The target was a SprT family zinc-dependent metalloprotease from Bacillus, possibly a single domain of it.

Target sequence: MKFSVEELSAIAKDFLQEEYGLPLTINIEISSKMTSTFGVFYVKSVKERVPKVIRLSKNLIIHQEKDIIIDVLKHELVHYACFIQGKPFRDKDTYFKQELARVGSSRTRTYEFKGKVYCYECKKCGETIHARMKGYEKKYVHRNCRGKFKFIGEGIGA

Starting minibinder sequence: VLVLLIDKENARNYFILKFPDDIDLEEAESSALDELRSRGLDPSKFEVLLYPSGDDEESEEAFEDYIEDKIEQQ

Predicted complex (target, then binder):
Amino acid sequence: MKFSVEELSAIAKDFLQEEYGLPLTINIEISSKMTSTFGVFYVKSVKERVPKVIRLSKNLIIHQEKDIIIDVLKHELVHYACFIQGKPFRDKDTYFKQELARVGSSRTRTYEFKGKVYCYECKKCGETIHARMKGYEKKYVHRNCRGKFKFIGEGIGA
Amino acid sequence: VLVLLIDKENARNYFILKFPDDIDLEEAESSALDELRSRGLDPSKFEVLLYPSGDDEESEEAFEDYIEDKIEQQ
Repeated sequence: MKFSVEELSAIAKDFLQEEYGLPLTINIEISSKMTSTFGVFYVKSVKERVPKVIRLSKNLIIHQEKDIIIDVLKHELVHYACFIQGKPFRDKDTYFKQELARVGSSRTRTYEFKGKVYCYECKKCGETIHARMKGYEKKYVHRNCRGKFKFIGEGIGA
Repeated sequence: VLVLLIDKENARNYFILKFPDDIDLEEAESSALDELRSRGLDPSKFEVLLYPSGDDEESEEAFEDYIEDKIEQQ
């Protein structure tokens, strides 16, 4: 892994102190179960202004370059900072978007997913798709031909 | 807006509640706790999590990942 939790926490504390004058009061966790997103910030209570945790994908930490990993971390830290300061803190909020732009972090940068994917084949037309999680065939059908999918194996996305 | 309610002692015992996207988040939090009470459940036995970013699909997937980690830890 390109960073330990301790290294990520140190980077986070430095960023919050420099940009916001805030301490980091929550844990940063790395999870192997995060297949749908690179990072999340969870809130325990809006009313009591209690943050819960920042979680980062293990896949992100293993496969992406360090600058991408730091950009993902900064995105979640801006959520945290806006939340702690009582500011609008959701992705859709203009204030939050302006803060992302100001600190040079943006969820609008497209990152190629690297890591384990689950491969499915449309039973009707034979087209294959790659999904980040198991169970795709239970929720979806092929958009073009409406065929059901079958699981055909695991791969590495690029 | 999705809210996760997850039993602190049994991560397989959870609810994902959906609220309008324009809801006041304090109201969503209060309504989620009231939903537990209406089901005869003790809110102090549940962890309440709000996801401030993403659409409902991203939120549900992120919550499912969190739940799987909690199940594995228990």

All structures and binding effects described here came from computation, not from measurement.

## Mutant 1

Asp7Glu + Leu49Phe + Leu50Lys + Ser53Phe was predicted to make the binder far less potent than the starting design, the first incumbent. On the binder's third strand, Leu49 had rested against target Tyr42 and Lys52, while Leu50 paired backbones with target Val43. Loop residue Ser53 had touched target Asp91, and Asp7 had no lasting contact. The mutant could not be placed reliably, so the cause stayed unclear.

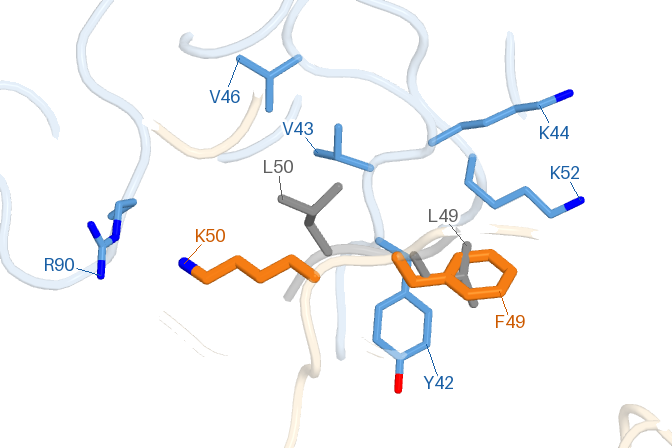
Leu50Lys and Leu49Phe overlaid on the earlier pose near target Tyr42, Val43 and Lys52, with old side chains gray, new ones orange and target residues blue. Throughout, dashed lines are the polar contacts of just the one model drawn; the description keeps to bonds found in a majority of the models.

## Mutant 2

The computed verdict on Leu50Tyr was destabilizing for binding. Tyrosine kept the backbone hydrogen bond to target Val43 and added packing against Val43, Phe89 and Arg90. The extra contact brought no benefit, perhaps because this strand position suited a smaller, wholly nonpolar side chain.

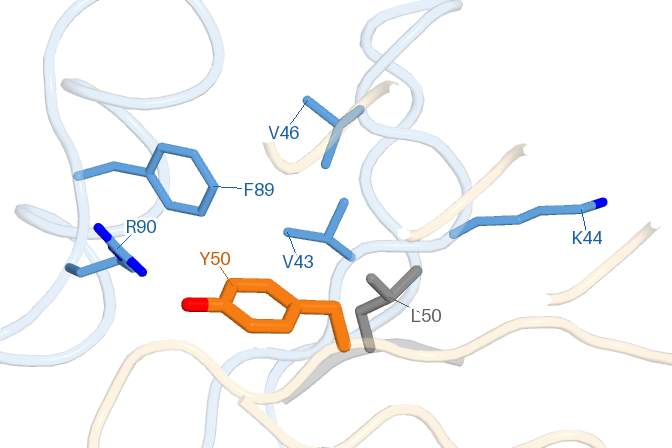
Leu50Tyr with target Val43, Phe89 and Arg90.

## Mutant 3

Glu26Asp + Leu50Phe + Phe63Leu + Glu64Arg yielded a looser binder in the model. In the first helix, the shorter Asp26 still reached target Lys47 but not Val46. Phe50 leaned on target Val43 and Val46, and in the second helix Leu63 stayed against target Tyr42. Reversing the charge at 64 removed a salt bridge to target Lys139, a plausible but unisolated cost.

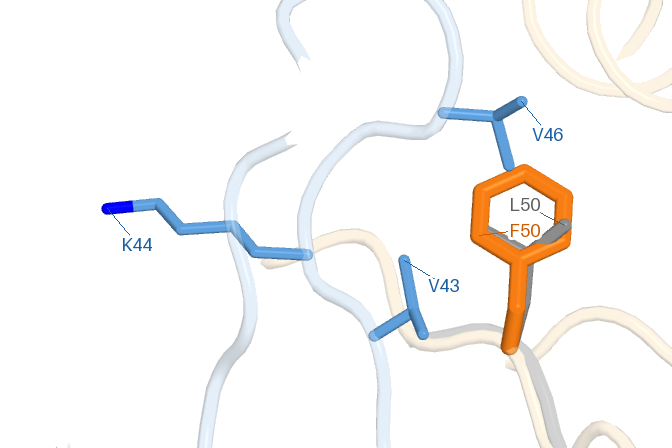
Leu50Phe with target Val43, Lys44 and Val46.

## Mutant 4

For Ser53Ile + Asp69Glu, the predicted binding verdict was favorable. Where serine had touched only target Asp91, isoleucine also packed against His79 and Arg90, although binder Pro52 lost its backbone bond to Asp91. Glu69 preserved the aspartate's hydrogen bond to target Ser31, contact with Lys33 and salt bridge to Arg55. Fuller packing by the loop may have helped, but neither swap was tested alone. Both entered the incumbent.

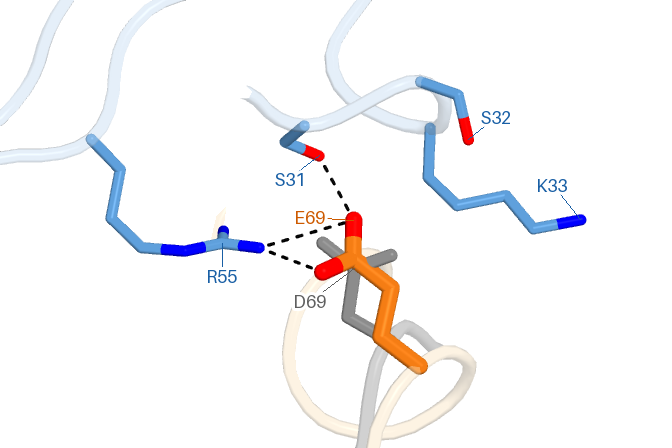
Asp69Glu with target Ser31, Lys33 and Arg55.

## Mutant 5

With Glu26Gln + Glu72Ala installed, the binder was predicted to be far inferior. Gln26 kept contact with target Lys47 and added Val46, while Ala72, near the end of the second helix, gave up a salt bridge to target Lys33. Each swap removed a negative charge facing a lysine, which may have explained the drop.

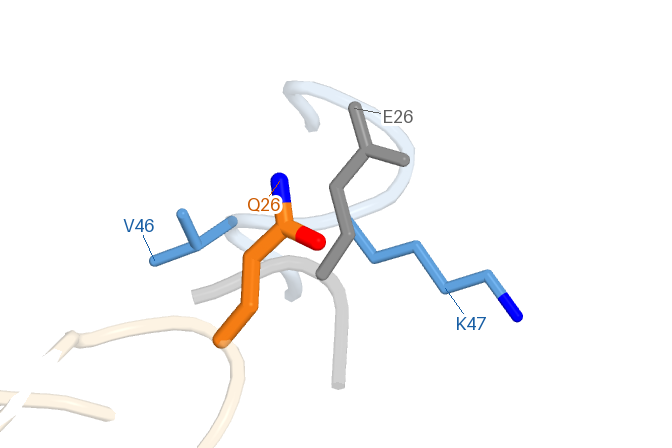
Glu26Gln with target Val46 and Lys47.

## Mutant 6

Carrying Glu69His, the binder was expected to underperform the incumbent by a wide margin. Glutamate had engaged target Ser31, Lys33 and Arg55, whereas histidine only grazed target Glu29 and Arg55. Binder Tyr66 also lost contact with Arg55. This site appeared to need a carboxylate, which could both accept a hydrogen bond and pair with arginine.

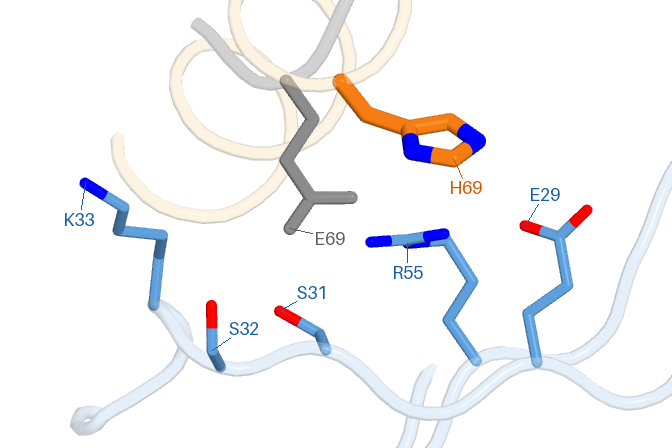
Glu69His with target Glu29, Ser31, Lys33 and Arg55.

## Mutant 7

Glu68Val was modelled as leaving the binder far less potent. Valine still touched target Lys33 but could not keep the salt bridge to it, and the bridge from binder Asp21 to target Lys92 also disappeared. Branching next to the backbone makes valine a poor helix former, so a disturbed second helix may have mattered more than the missing charge.

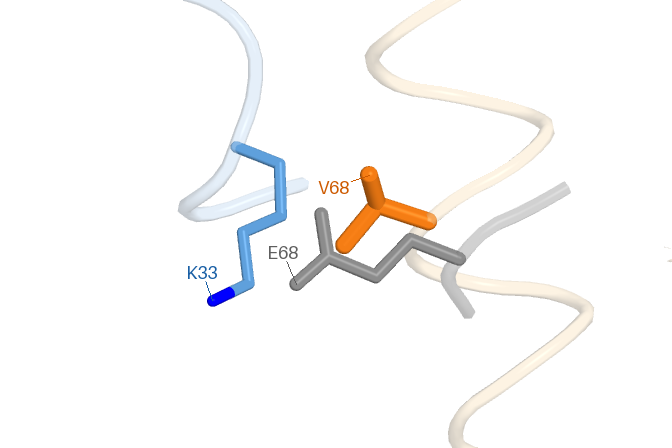
Glu68Val with target Lys33.

## Mutant 8

Asp21Glu + Glu47Arg + Asp65Glu + Glu72Ala came out as strongly destabilizing for predicted binding, with no dependable pose. Loop residue Asp21 had formed salt bridges with target Arg90 and Lys92, strand residue Glu47 with Lys52, and Glu72 with Lys33. Asp65 had lain against target Lys33 and Met34. Arginine facing Lys52 was a likely liability, though the swaps could not be separated.

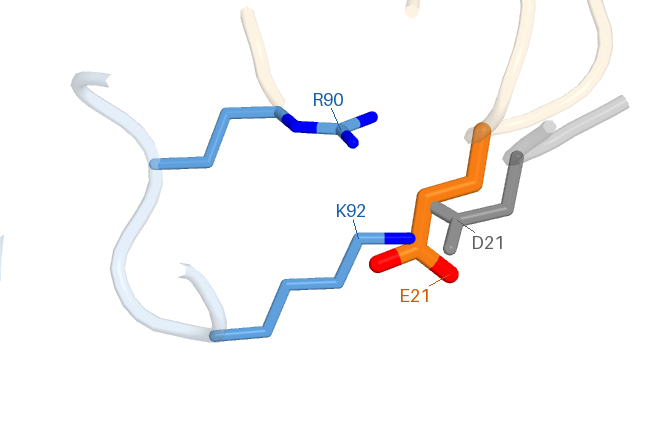
Asp21Glu overlaid on the earlier pose beside target Arg90 and Lys92.

## Mutant 9

Gly54Asp yielded a tighter predicted binder and was carried forward. The loop glycine had made no lasting contact in the incumbent. Aspartate sat near the like charge of target Asp91, and binder Tyr51 gained packing on target Phe41. These contacts did not readily explain the gain, although an acid may have suited the many basic residues on this face.

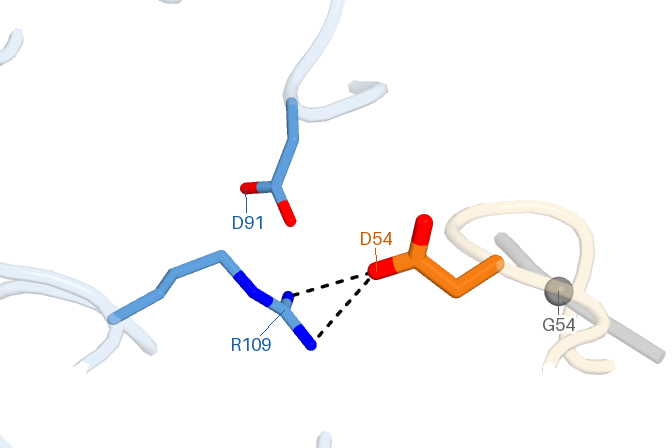
Gly54Asp with target Asp91 and Arg109.

## Mutant 10

For Glu26Asp + Glu29Trp + Leu49Val + Glu58Leu, the computed verdict was highly unfavorable, and no credible complex emerged. Binder Glu29, in the first helix, had hydrogen-bonded to target Ser45 and the backbone of Val46 and Lys47, a network tryptophan could not be expected to reproduce. Binder Glu26, Leu49 and Glu58 had touched target Lys47, Tyr42 and Ser36, respectively, and any of these swaps could have contributed.

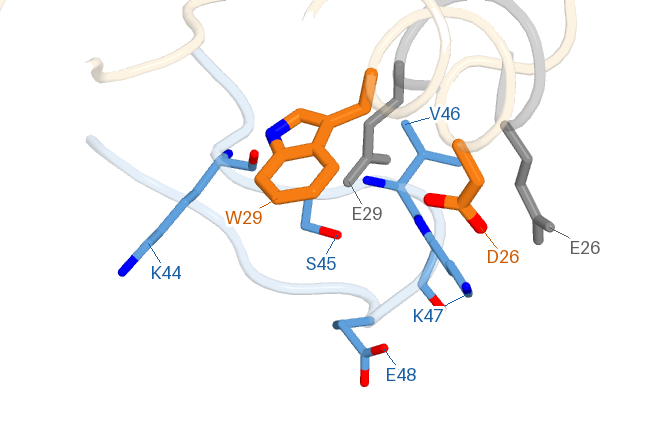
Glu29Trp and Glu26Asp overlaid on the earlier pose near target Ser45, Val46 and Lys47.

## Mutant 11

With Leu5Gly + Glu68Ala, the binder proved inferior in the model. Position 5, on the first strand, had no steady target contact before or after. Glu68 had by now only brushed target Lys33 and Met133, and alanine packed on Lys33. Elsewhere, binder Leu49, Leu50 and Tyr51 lost packing on target Tyr42, Lys44 and Phe41, respectively.

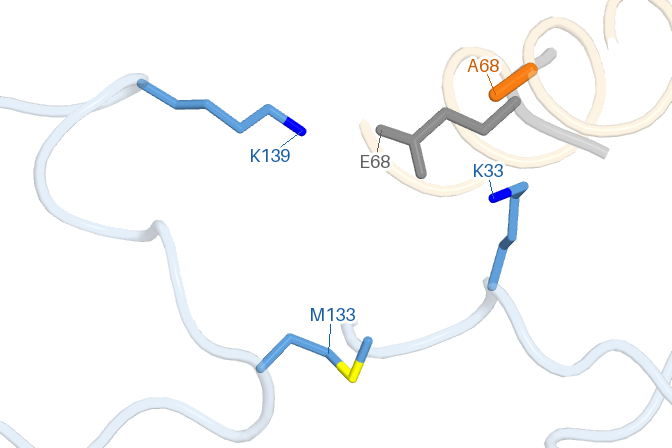
Glu68Ala with target Lys33, Met133 and Lys139.

## Mutant 12

With Glu68Ala alone, the binder was predicted to track the incumbent closely, and the swap was not kept. Helix-friendly alanine replaced a glancing contact with packing on target Lys33. The charge thus looked dispensable in this background, consistent with valine's problem having been its shape.

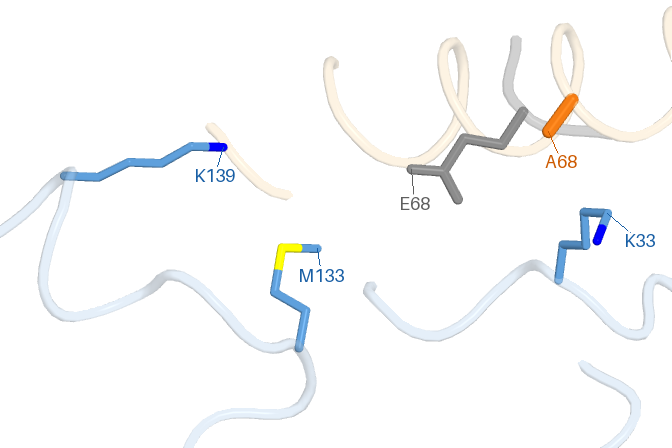
Glu68Ala alone, with target Lys33, Met133 and Lys139.

## Mutant 13

Leu5Gly alone rendered the binder less potent in the prediction, pointing to it as the costly swap in mutant 11. Neither residue held a target contact, and binder Ile53 even gained one with target Phe41. Glycine probably weakened the binder's own strand and the fold supporting the interface.

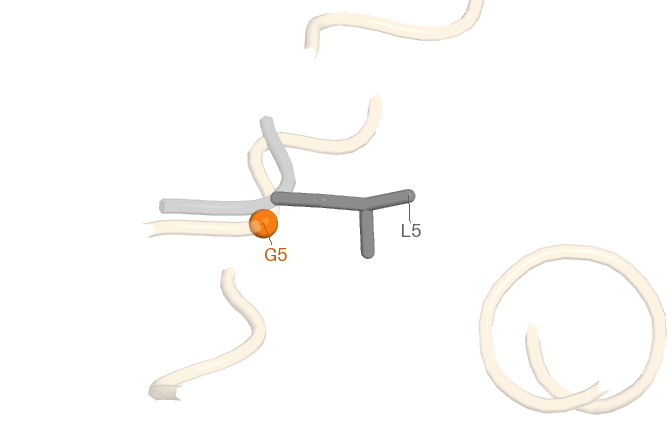
Leu5Gly, with no target residue near enough to draw.

## Mutant 14

Glu26Asp + Glu69Asp was computed to be destabilizing for binding. Asp26 barely reached target Val46 and Lys47, where glutamate had packed on Lys47. Asp69 kept the bonds to target Ser31 and Arg55 but no longer packed on Ser31, and binder Ile53 slipped off target His79 and Asp91. Reach may have mattered at either shortened position.

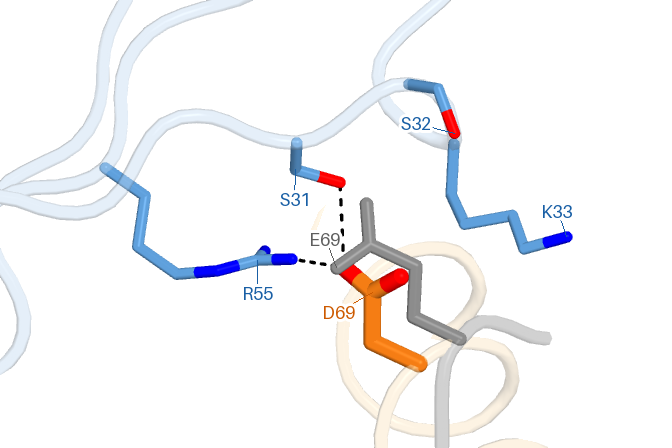
Glu69Asp with target Ser31, Lys33 and Arg55.

## Mutant 15

Leu33Lys + Ser38Arg + Tyr51Leu + Lys70Arg gave a tighter binder in the model, and all four swaps joined the incumbent. Binder positions 33 and 38, in the first helix, stayed clear of the target. Leu51 kept the tyrosine's contact with target Tyr42 but dropped Val40 and Phe41, while binder Pro52 picked up Phe41. Arg70 formed a salt bridge to target Glu29, where lysine had made no steady contact. That bridge was a plausible contributor, but was never isolated.

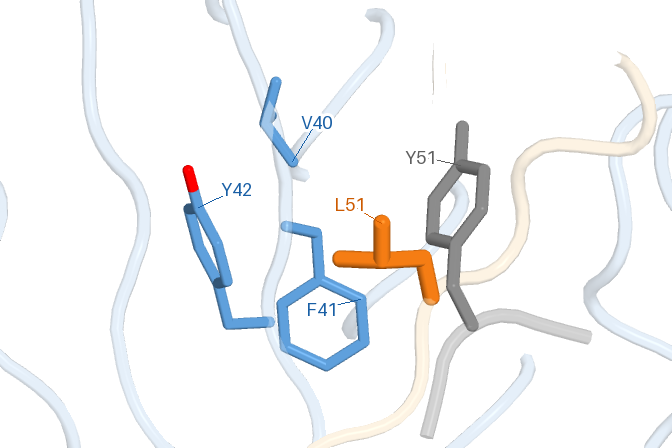
Tyr51Leu with target Val40, Phe41 and Tyr42.

## Mutant 16

The predicted verdict on Glu29Trp + Glu68Met was unfavorable. Tryptophan touched target Ser45 and bonded to the backbone of Lys44, but forfeited the hydrogen bonds to Ser45, Val46 and Lys47. Met68 packed on target Lys33 as glutamate had, making the broken network the likelier cause.

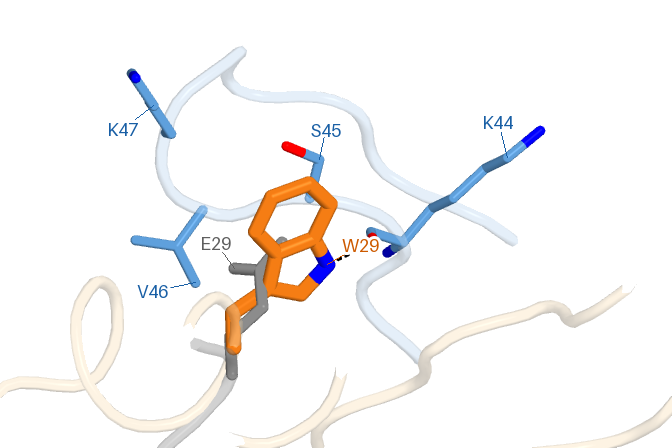
Glu29Trp with target Lys44, Ser45, Val46 and Lys47.

## Mutant 17

With Leu25Glu + Glu58Gln + Glu61His + Glu68Phe, the binder was predicted to be far inferior and found no trustworthy pose. In the first helix, Leu25 had nestled against target Val46, Phe89 and Arg90, a largely nonpolar patch probably ill suited to an acid. The other swaps replaced second-helix glutamates that had engaged target Arg109 (from 58), Ser36 and Met133 (from 61), and Lys33 (from 68). No single swap could be blamed.

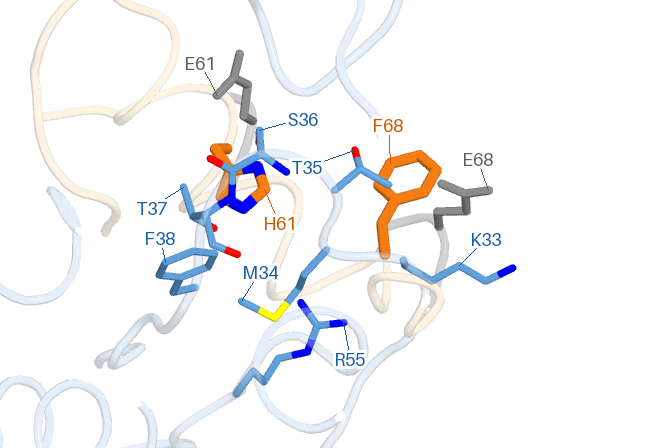
Glu68Phe and Glu61His overlaid on the earlier pose near target Lys33, Met34 and Ser36.

## Mutant 18

With Leu50Arg included, the binder was expected to fall far behind the incumbent, and its placement became uncertain. Leucine had paired backbones with target Val43. A long cation near target Lys44 and Arg90 may have disrupted that pairing, in keeping with the poor predictions for every larger residue tried here.

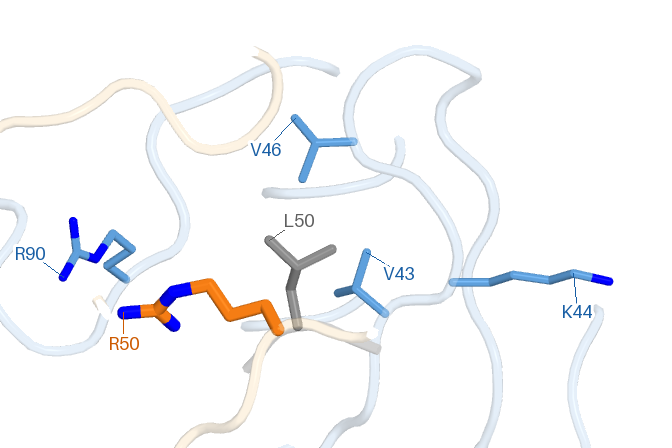
Leu50Arg overlaid on the earlier pose near target Val43, Lys44, Val46 and Arg90.

## What the predictions favored

The best design was mutant 15, which combined Leu33Lys + Ser38Arg + Tyr51Leu + Ser53Ile + Gly54Asp + Asp69Glu + Lys70Arg. It was predicted to bind far better than the start, with a confidently modelled interface.

Final sequence: VLVLLIDKENARNYFILKFPDDIDLEEAESSAKDELRRRGLDPSKFEVLLLPIDDDEESEEAFEDYIEERIEQQ

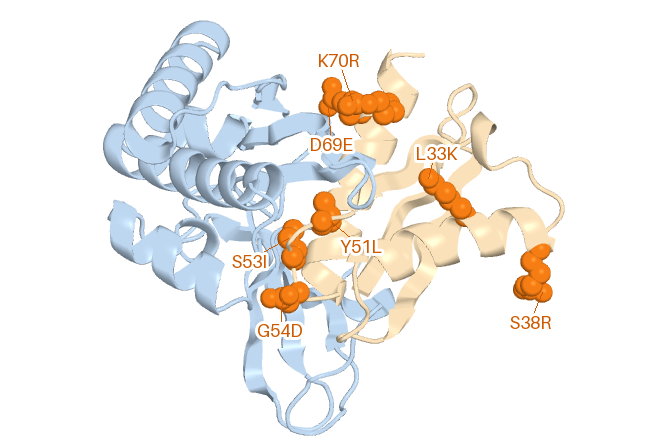
The final complex, with the target pale blue, the binder pale orange and side chains that differ from the start as orange spheres.

The predictions favored a nonpolar center built around the backbone pairing of binder Leu50 with target Val43. Binder Leu25 covered target Val46 and Phe89, Leu51 and Tyr66 met Tyr42, Pro52 lay on Phe41, His79 and Phe89, and Ile53 ended up against Val40.

Around that center they favored acids, most clearly at binder position 69, facing target Ser31 and Arg55, and at 54, which in the final model bridged to Arg90. Binder Glu29 supplied hydrogen bonds to the target's Ser45 to Lys47 stretch. Binder Glu26, Glu47, Glu58, Glu64 and Glu72 faced target Lys47, Lys52, Arg109, Lys139 and Lys33, respectively, but were changed only in combinations. Binder Arg70 was the basic exception, opposite target Glu29.

The predictions argued against aromatic or basic residues at binder position 50, histidine at 69, valine at 68 (where alanine was tolerated), glycine at 5 and probably tryptophan at 29. Every mutant that stripped several acids from the binder also fared poorly in the model.